# A helical minibinder against cobyric acid synthase

The site on this cobyric acid synthase, from Mycobacterium sp., poses a problem of mixed chemistry. Aliphatic and aromatic side chains from its strands and helices lie among charged residues and glycine-containing loops. A binder has to cover the greasy surface without stranding the polar groups beside it, which give up their water reluctantly unless they find a new partner.

The target sequence is: GLRVAAVRLPRISNSTDIEALACEPGVTVRWVTDPADVADADVVVLPGTKATVADLQWLRTAGLAEPIAAHAGAGRPLLGICGGFQMLCRHIDDAVESRAGRVDGLGLLDADIAFAAEKTLRHRTTPLQGYEIHHGQVTRCAADDWAGIGVRRDAVYGTHWHGLFDNDGF

The starting design is a helical minibinder of 77 residues: NPDEEEIRRLLEQLKEKAEEVAKSTSNPARRRLLEALAKAASTPRALALPQIIIFIVVNMDPELKEIYERFIEVYNR

Structure prediction before any mutation:
Amino acid sequence: GLRVAAVRLPRISNSTDIEALACEPGVTVRWVTDPADVADADVVVLPGTKATVADLQWLRTAGLAEPIAAHAGAGRPLLGICGGFQMLCRHIDDAVESRAGRVDGLGLLDADIAFAAEKTLRHRTTPLQGYEIHHGQVTRCAADDWAGIGVRRDAVYGTHWHGLFDNDGF
Amino acid sequence: NPDEEEIRRLLEQLKEKAEEVAKSTSNPARRRLLEALAKAASTPRALALPQIIIFIVVNMDPELKEIYERFIEVYNR
Repeated sequence: GLRVAAVRLPRISNSTDIEALACEPGVTVRWVTDPADVADADVVVLPGTKATVADLQWLRTAGLAEPIAAHAGAGRPLLGICGGFQMLCRHIDDAVESRAGRVDGLGLLDADIAFAAEKTLRHRTTPLQGYEIHHGQVTRCAADDWAGIGVRRDAVYGTHWHGLFDNDGF
Repeated sequence: NPDEEEIRRLLEQLKEKAEEVAKSTSNPARRRLLEALAKAASTPRALALPQIIIFIVVNMDPELKEIYERFIEVYNR
């Protein structure tokens, strides 16, 4: 089956997408904090977080940034959701929440994020159903479109959508 | 029913293309994902695989993406 490593960020928001994935037959989800546990995953997921900049700092201090980049560099899918997507971008401008100013993301997606005072909250209907809830806004993007729900570059994928892991069949 | 027959044909095309790409890749993670898509395309419940995983896998080959997009277009008629 598929082996998914979901990074257990200290301030995870909305774990529902990962829980839905874990319920699917043929998918095994492990929550990981140890860099050594990233190496044998088929897919790595950075989930949403209440504190993107703080959890990005935690991720670096924990030594997870290098194995995550190596995973993507080996052509293995790396998925960031909401705050996790924002971590994958080049620059995060946070003059609103943490007041950290401009912070470097992991730089795996060629996009920039700025935090707005107002949340984006919207129900989305392209061929599939989902929703967005986030303060971070994409202000510059040189990454490719990913199915109308996000962006991609090589094996790295980012989205602000939630609810996409629900598969009721056709 | 023409739509049901076209859906079945597109699922078979998706399965066959996913199997073809899976055989040509040396990346085990990519191969497992493509094999999962091929299996999902051949079950009684069409594409019984999480939608976000499908979106990742179909981007591994331009022809896979095209077949998937046509499948969705017909399915939503």

None of these binders has been made or assayed; the structures and binding effects are all computed.

In the starting model, the binder's second helix lies against target Leu2, Asp42, Val43 and Pro77. Its third helix covers a hydrophobic patch around target Trp146, Leu164 and Phe165, and its fourth reaches target Pro127 and Phe170. Each variant is built on the best design so far and compared with it.

## The margins of helix 2

The Lys39Glu variant is expected to bind the target about as well as the starting design. Position 39 is on the binder's second helix, and neither lysine nor glutamate keeps up any contact with the target there, which probably explains why a full charge reversal matters so little. Elsewhere, binder Arg32 gains a hydrogen bond to the backbone of target Gly1, and the backbones of binder Leu49 and target Gly169 pair up, without evident benefit. The starting design stays.

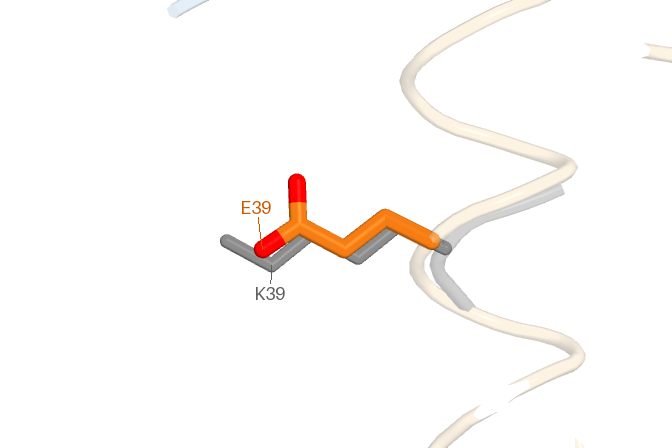
Lys39Glu, with the old side chain in gray and the new one in orange; target residues, blue in these close-ups, are too distant to appear here. Here and below, any dashes link polar atoms that lie close in one sampled model; only those that persist from model to model count as bonds in the text.

After Arg30Asn, the binder is predicted to bind as before. The arginine, near the start of helix 2, only grazes target Gly75, whereas the shorter asparagine makes a hydrogen bond to that glycine's backbone. Target Phe170 also trades its contact with binder Leu47 for one with binder Gln51. A hydrogen bond at the rim of an interface often just replaces one to water, and that may be the case here. The mutation is not kept.

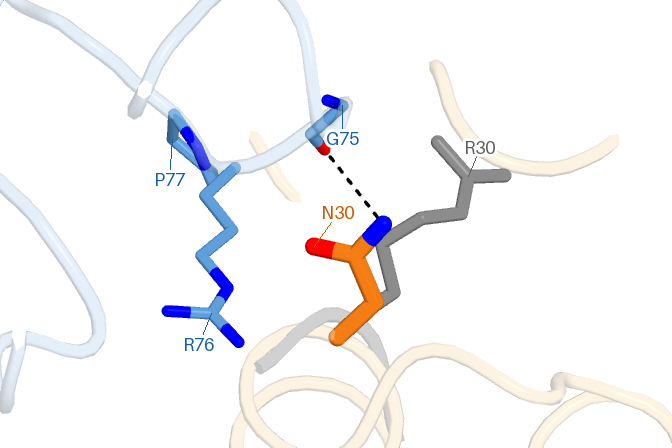
Arg30Asn beside target Gly75, Arg76 and Pro77.

## Helix 3 and the flanking helix 2

Ile52Pro is predicted to be strongly affinity-reducing. Ile52 sits early in the binder's third helix and nestles among target Leu79, Trp146, Leu164 and Phe165. With proline there, the binder can no longer be placed reliably on the target. Proline has less hydrophobic reach, lacks an amide hydrogen and restricts the backbone, so it could spoil both the fit and the local helix geometry. Isoleucine stays.

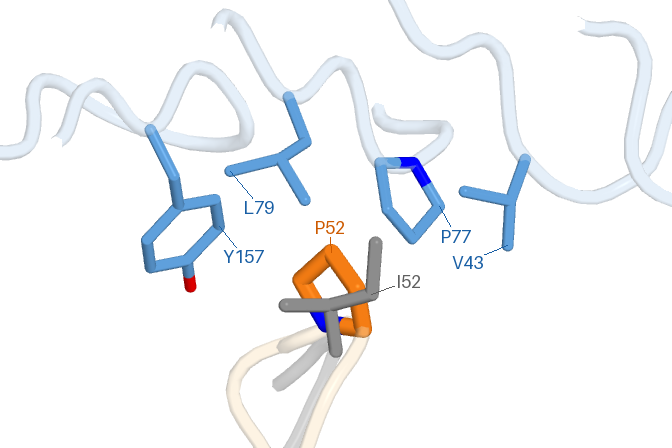
Ile52Pro, with the old binder laid onto the new pose and target Val43, Pro77, Leu79 and Tyr157 drawn.

For Arg30Val together with Lys39Glu, the predicted change in binding is a slight increase. Valine brushes target Gly75 much as arginine does, and position 39 still has no lasting partner. The differences lie elsewhere: binder Leu11, Leu14 and Leu37 close around target Phe170 as binder Leu47 leaves it, while binder Pro50 and Ile52 lose touch with target Leu21 and Leu79, respectively. Better burial of the Phe170 ring is a plausible source of the gain. Lys39Glu looks neutral alone, but valine is not tried alone, so the effect may need both. The pair is carried forward as the best design so far.

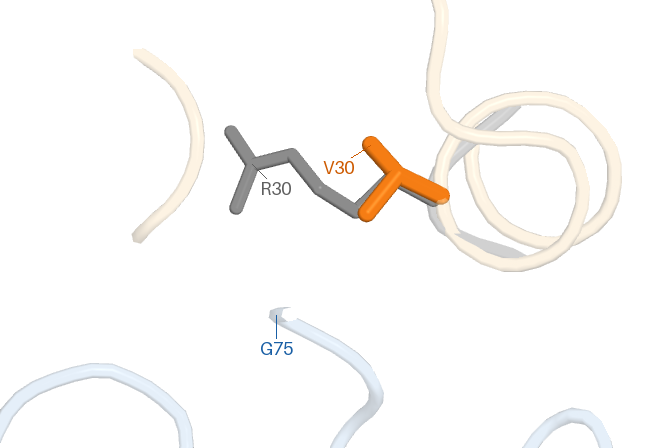
Arg30Val next to target Gly75.

In silico, the predicted affinity of the Ile52Pro and Phe55Leu double variant falls far below that of the best design so far. Before the change, binder Ile52 meets target Trp146, Leu164 and Phe165. Binder Phe55, a turn along helix 3, lies against target Leu128, Trp146 and Ala147, with a backbone hydrogen bond to Trp146. The variant has no trustworthy bound arrangement and is dropped. Since the proline alone gives a similar collapse, this says little about the leucine.

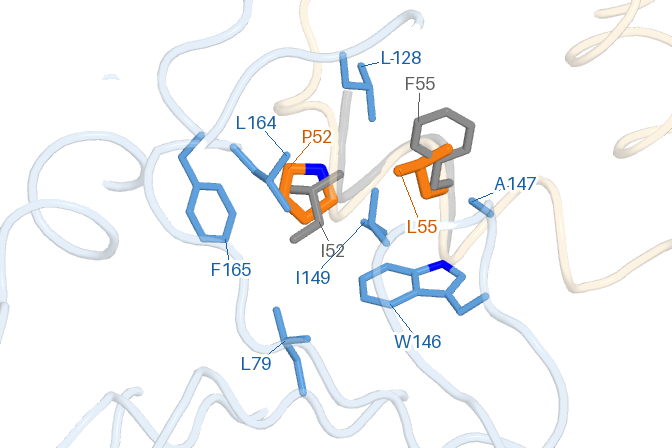
Ile52Pro and Phe55Leu among target Leu128, Trp146, Ala147, Leu164 and Phe165.

Ser26Pro combined with Gln51Glu is expected to disfavor binding heavily. Binder Ser26, in the loop before helix 2, has no persistent target contact. Binder Gln51 opens helix 3, rests against target Leu128, Asn167 and Gly169, and shares a main-chain hydrogen bond with Asn167. The mutated binder finds no dependable placement. A new carboxylate near target Asp168 could be repelled, or the proline could distort the loop, but the two effects cannot be separated. Neither mutation is kept.

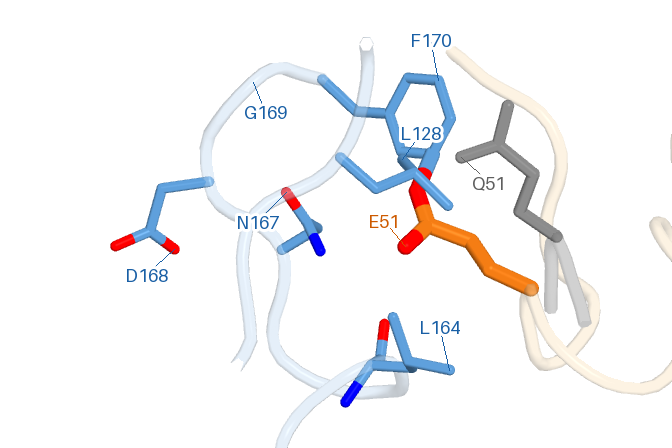
Gln51Glu with target Leu128, Asn167, Asp168, Gly169 and Phe170.

The Ala29Arg variant is expected to bind far less tightly than the best design so far. The alanine, at the start of binder helix 2, tucks its methyl group against target Asp42 and Arg76. With arginine, the modelled complex is too uncertain to read contacts from. Although arginine could in principle pair with the aspartate, it more likely lacks room, and it would bring positive charge toward target Arg76. Alanine stays.

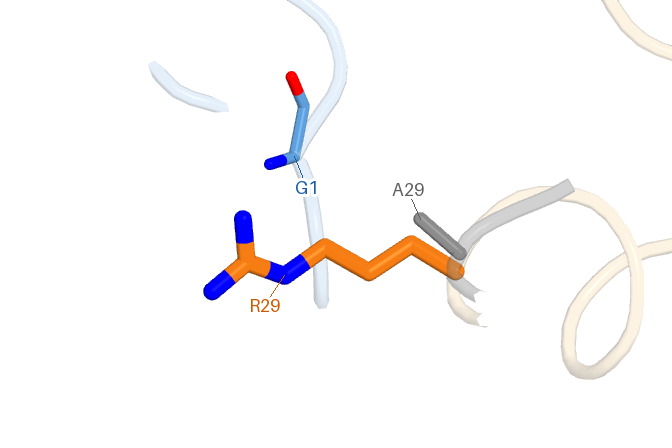
Ala29Arg, with the old binder laid onto the new pose and target Gly1 drawn.

## The connecting loop and the ends of helix 3

After Leu47His, the binder is predicted to bind more tightly. In the loop between binder helices 2 and 3, the leucine makes only glancing contact with target Pro25, and the histidine has no regular partner at all. Further away, binder Ala41 joins the residues around target Phe170, and binder Asn59 gains a hydrogen bond to target Tyr157. The local contacts do not explain the improvement, though a polar residue may suit this loop position and let the adjoining helices settle. His47 is carried forward.

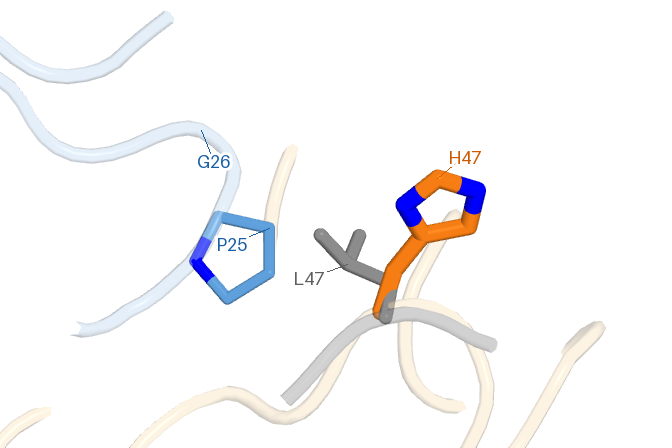
Leu47His near target Pro25 and Gly26.

Asn59Trp is predicted to be affinity-neutral. Toward the far end of binder helix 3, the asparagine leans on target Arg152 and hydrogen bonds to target Tyr157. Tryptophan gives up that bond but spreads over target Trp146, Ala147 and Arg152, with a hydrogen bond to the backbone of target Asp145 and a backbone hydrogen bond to Arg152. The broader footprint brings no net gain, perhaps because the lost bond and the cost of desolvating a polar edge offset it. Asparagine stays.

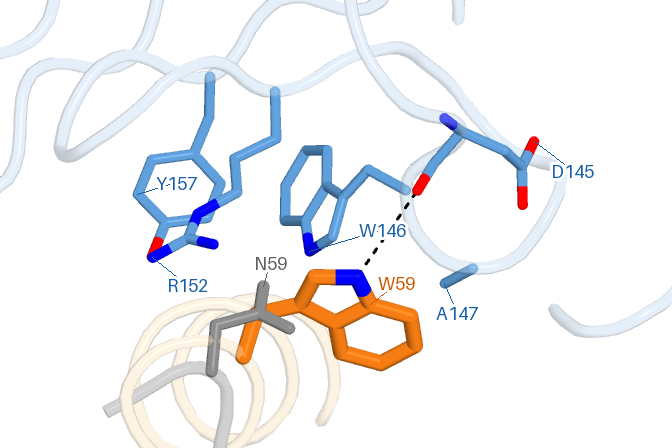
Asn59Trp with target Asp145, Trp146, Ala147, Arg152 and Tyr157.

For Gln51Leu with Ile52Pro, the computed change in binding is a decrease. This time the complex remains interpretable. Binder Leu51 keeps the glutamine's contacts, including the main-chain bond to target Asn167, and binder Pro52 still touches target Trp146, Leu164 and Phe165. Binder Phe55 picks up target Ile149 but loses its backbone hydrogen bond to Trp146, and binder Ala41 leaves target Phe170. That would fit a proline that seats helix 3 less well, although the leucine's share is unknown. The pair is discarded.

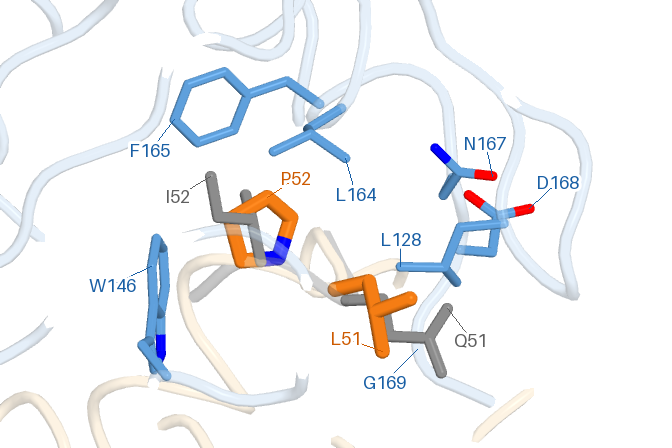
Gln51Leu and Ile52Pro against target Leu128, Trp146, Leu164, Phe165 and Asn167.

## Helix 2 against the target's strands

In silico, the Arg32His variant's predicted affinity is on par with the best design so far. Binder Arg32 forms a salt bridge with target Asp42 but also sits near the positive charge of target Arg3. Histidine stays against the aspartate and hydrogen bonds to it, so losing the attraction and the repulsion together may roughly cancel. Elsewhere, binder Arg45 gains a salt bridge to target Asp168 and engages target Phe170, while binder Pro44 and Met60 release target Phe170 and Pro77, respectively. Arginine stays.

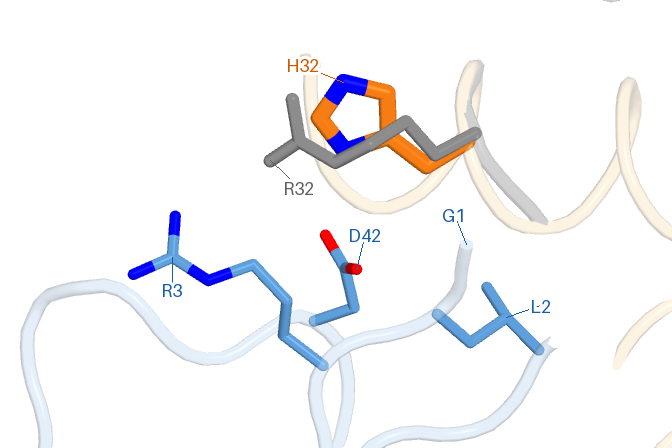
Arg32His beside target Gly1, Leu2, Arg3 and Asp42.

Leu33Val, one residue along, is expected to disfavor binding severely. The leucine reaches into a hydrophobic cluster formed by target Leu2, Val43 and Pro77, whereas valine reaches only Leu2. Binder Ala29 also comes away from target Asp42, binder Leu37 and Ala41 leave target Phe170, and binder Arg32 approaches the like charge of target Arg76. New contacts with target Leu21 and Leu79 do not compensate. Valine is shorter, branches at the beta carbon and is less comfortable in a helix, so it probably fails to anchor helix 2. Leucine stays.

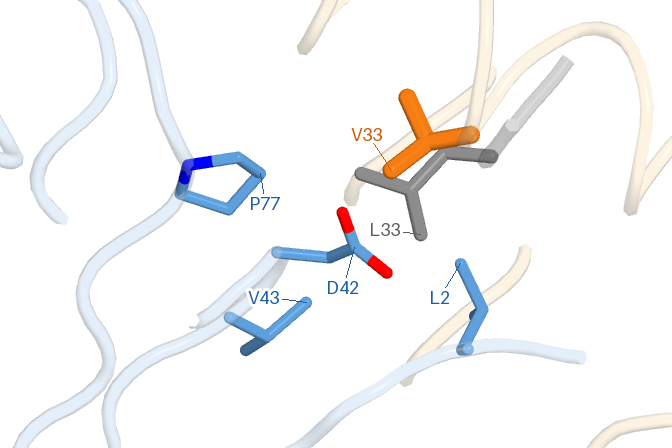
Leu33Val with target Leu2, Asp42, Val43 and Pro77.

## Helix 3 and the loop leading into it

The Phe55Leu variant is predicted to bind slightly more tightly than the best design so far. Leucine preserves the contacts with target Leu128, Trp146 and Ala147, along with the backbone hydrogen bond to Trp146, so an aromatic ring seems unnecessary. Binder Ile72 gains contact with target Pro127, while binder Tyr68 loses a hydrogen bond to the backbone of target Gly169; this exchange does not clearly explain the small gain. The result does point to proline as the liability in the earlier pairing with Ile52Pro. Leu55 is carried forward.

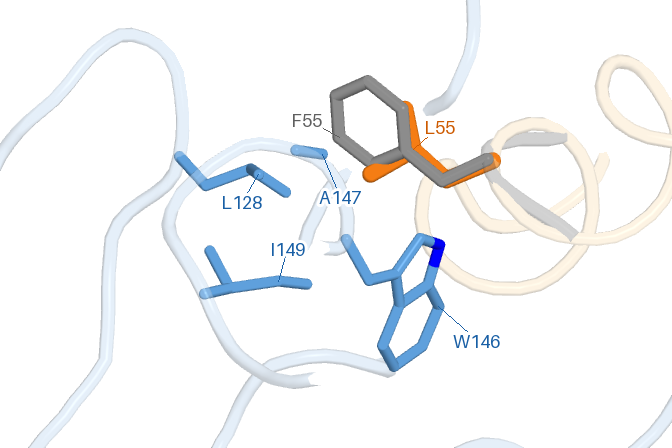
Phe55Leu against target Leu128, Trp146, Ala147 and Ile149.

After Ala48Asp, the binder is expected to hold on much as before. This loop alanine just skims target Glu24 and Asp168. Aspartate makes a backbone hydrogen bond with Glu24 and presses against Asp168, but it puts negative charge near both, and binder Pro50 loses its contact with Glu24. Closer contact and charge repulsion plausibly balance. Alanine stays.

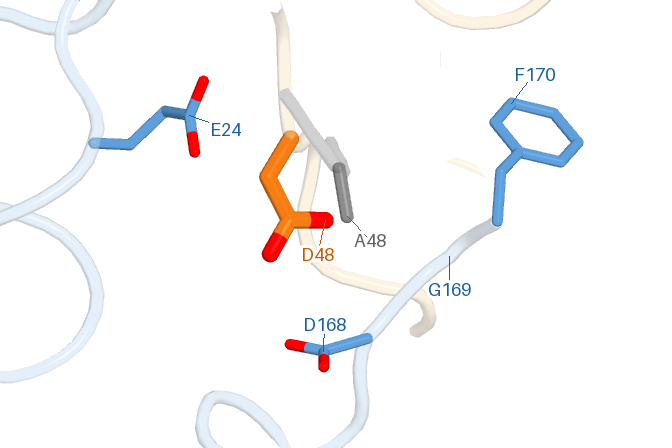
Ala48Asp with target Glu24, Asp168, Gly169 and Phe170.

Ile52Leu comes out as affinity-neutral in the prediction. Leucine meets target Trp146, Leu164 and Phe165 just as isoleucine does, and the only other change is that binder Arg32 no longer lies close to target Arg3. Set beside the proline variants, this suggests that the patch takes a sizeable, helix-compatible aliphatic residue with either branching pattern. Isoleucine is retained.

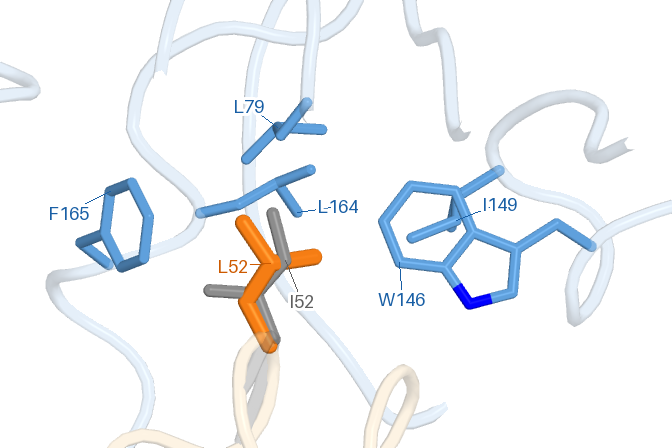
Ile52Leu among target Leu79, Trp146, Ile149, Leu164 and Phe165.

For Ile54Gly, the predicted change in binding is a large decrease. The isoleucine projects from binder helix 3 onto target Gly169 and Phe170, while glycine maintains no contact. The binder shifts on the target, its Leu11 and Leu14 leave Phe170, and its Arg32 and Glu39 come against target Leu2 and Pro25, respectively. Removing the side chain probably opens the hydrophobic enclosure around Phe170, and glycine's flexibility may weaken the helix too. The mutation is rejected.

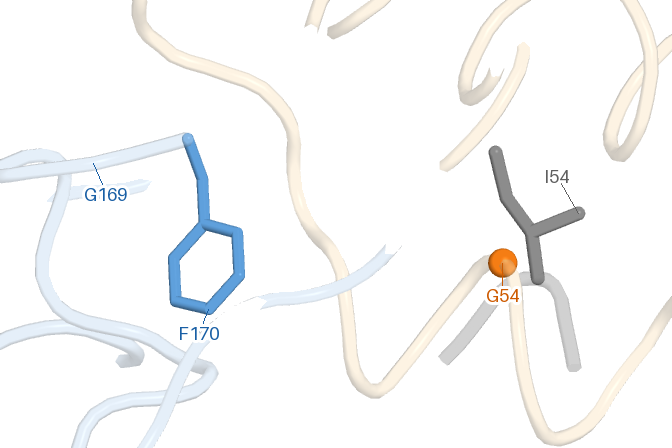
Ile54Gly beside target Gly169 and Phe170.

## The interface as a whole

The best design overall carries Arg30Val, Lys39Glu, Leu47His and Phe55Leu. It is predicted to bind far better than the starting design, and its interface is modelled with confidence.

Its sequence is: NPDEEEIRRLLEQLKEKAEEVAKSTSNPAVRRLLEALAEAASTPRAHALPQIIILIVVNMDPELKEIYERFIEVYNR

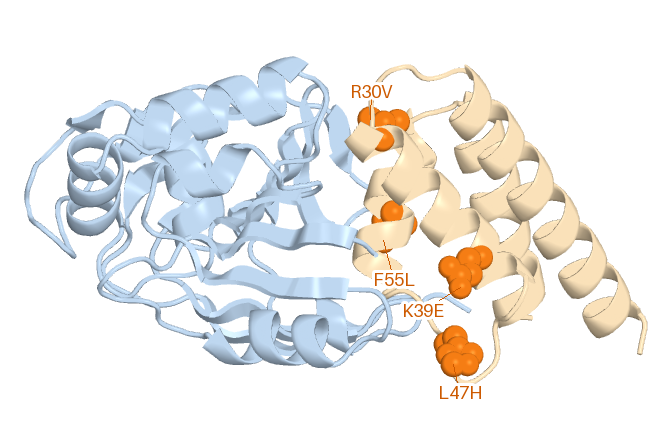
The final complex, with the target in pale blue, the binder in pale orange and the side chains that differ from the start as orange spheres.

The predictions favor a binder with well-fitted hydrophobic anchors. On helix 2, binder position 33 needs the reach of leucine to span target Leu2, Val43 and Pro77, and position 29 does best staying small. On helix 3, isoleucine or leucine at 52 and leucine at 55 cover the patch around target Trp146, helped by binder Ile56, which is never varied. Binder position 54 appears to need a bulky hydrophobic side chain, which surrounds target Phe170 together with residues from the other helices, including Leu11, Leu14, Leu37 and Phe71.

The polar rim is more permissive. Histidine can stand in for arginine at binder position 32, and new hydrogen bonds at 30, 48 and 59 bring no predicted gain. Positions that hardly meet the target still deserve attention, since histidine at 47 and, more modestly, the Val30 and Glu39 pair improve predicted binding. The changes to avoid in the binder are proline at 52, glycine at 54, valine at 33, arginine at 29, and Ser26Pro combined with Gln51Glu.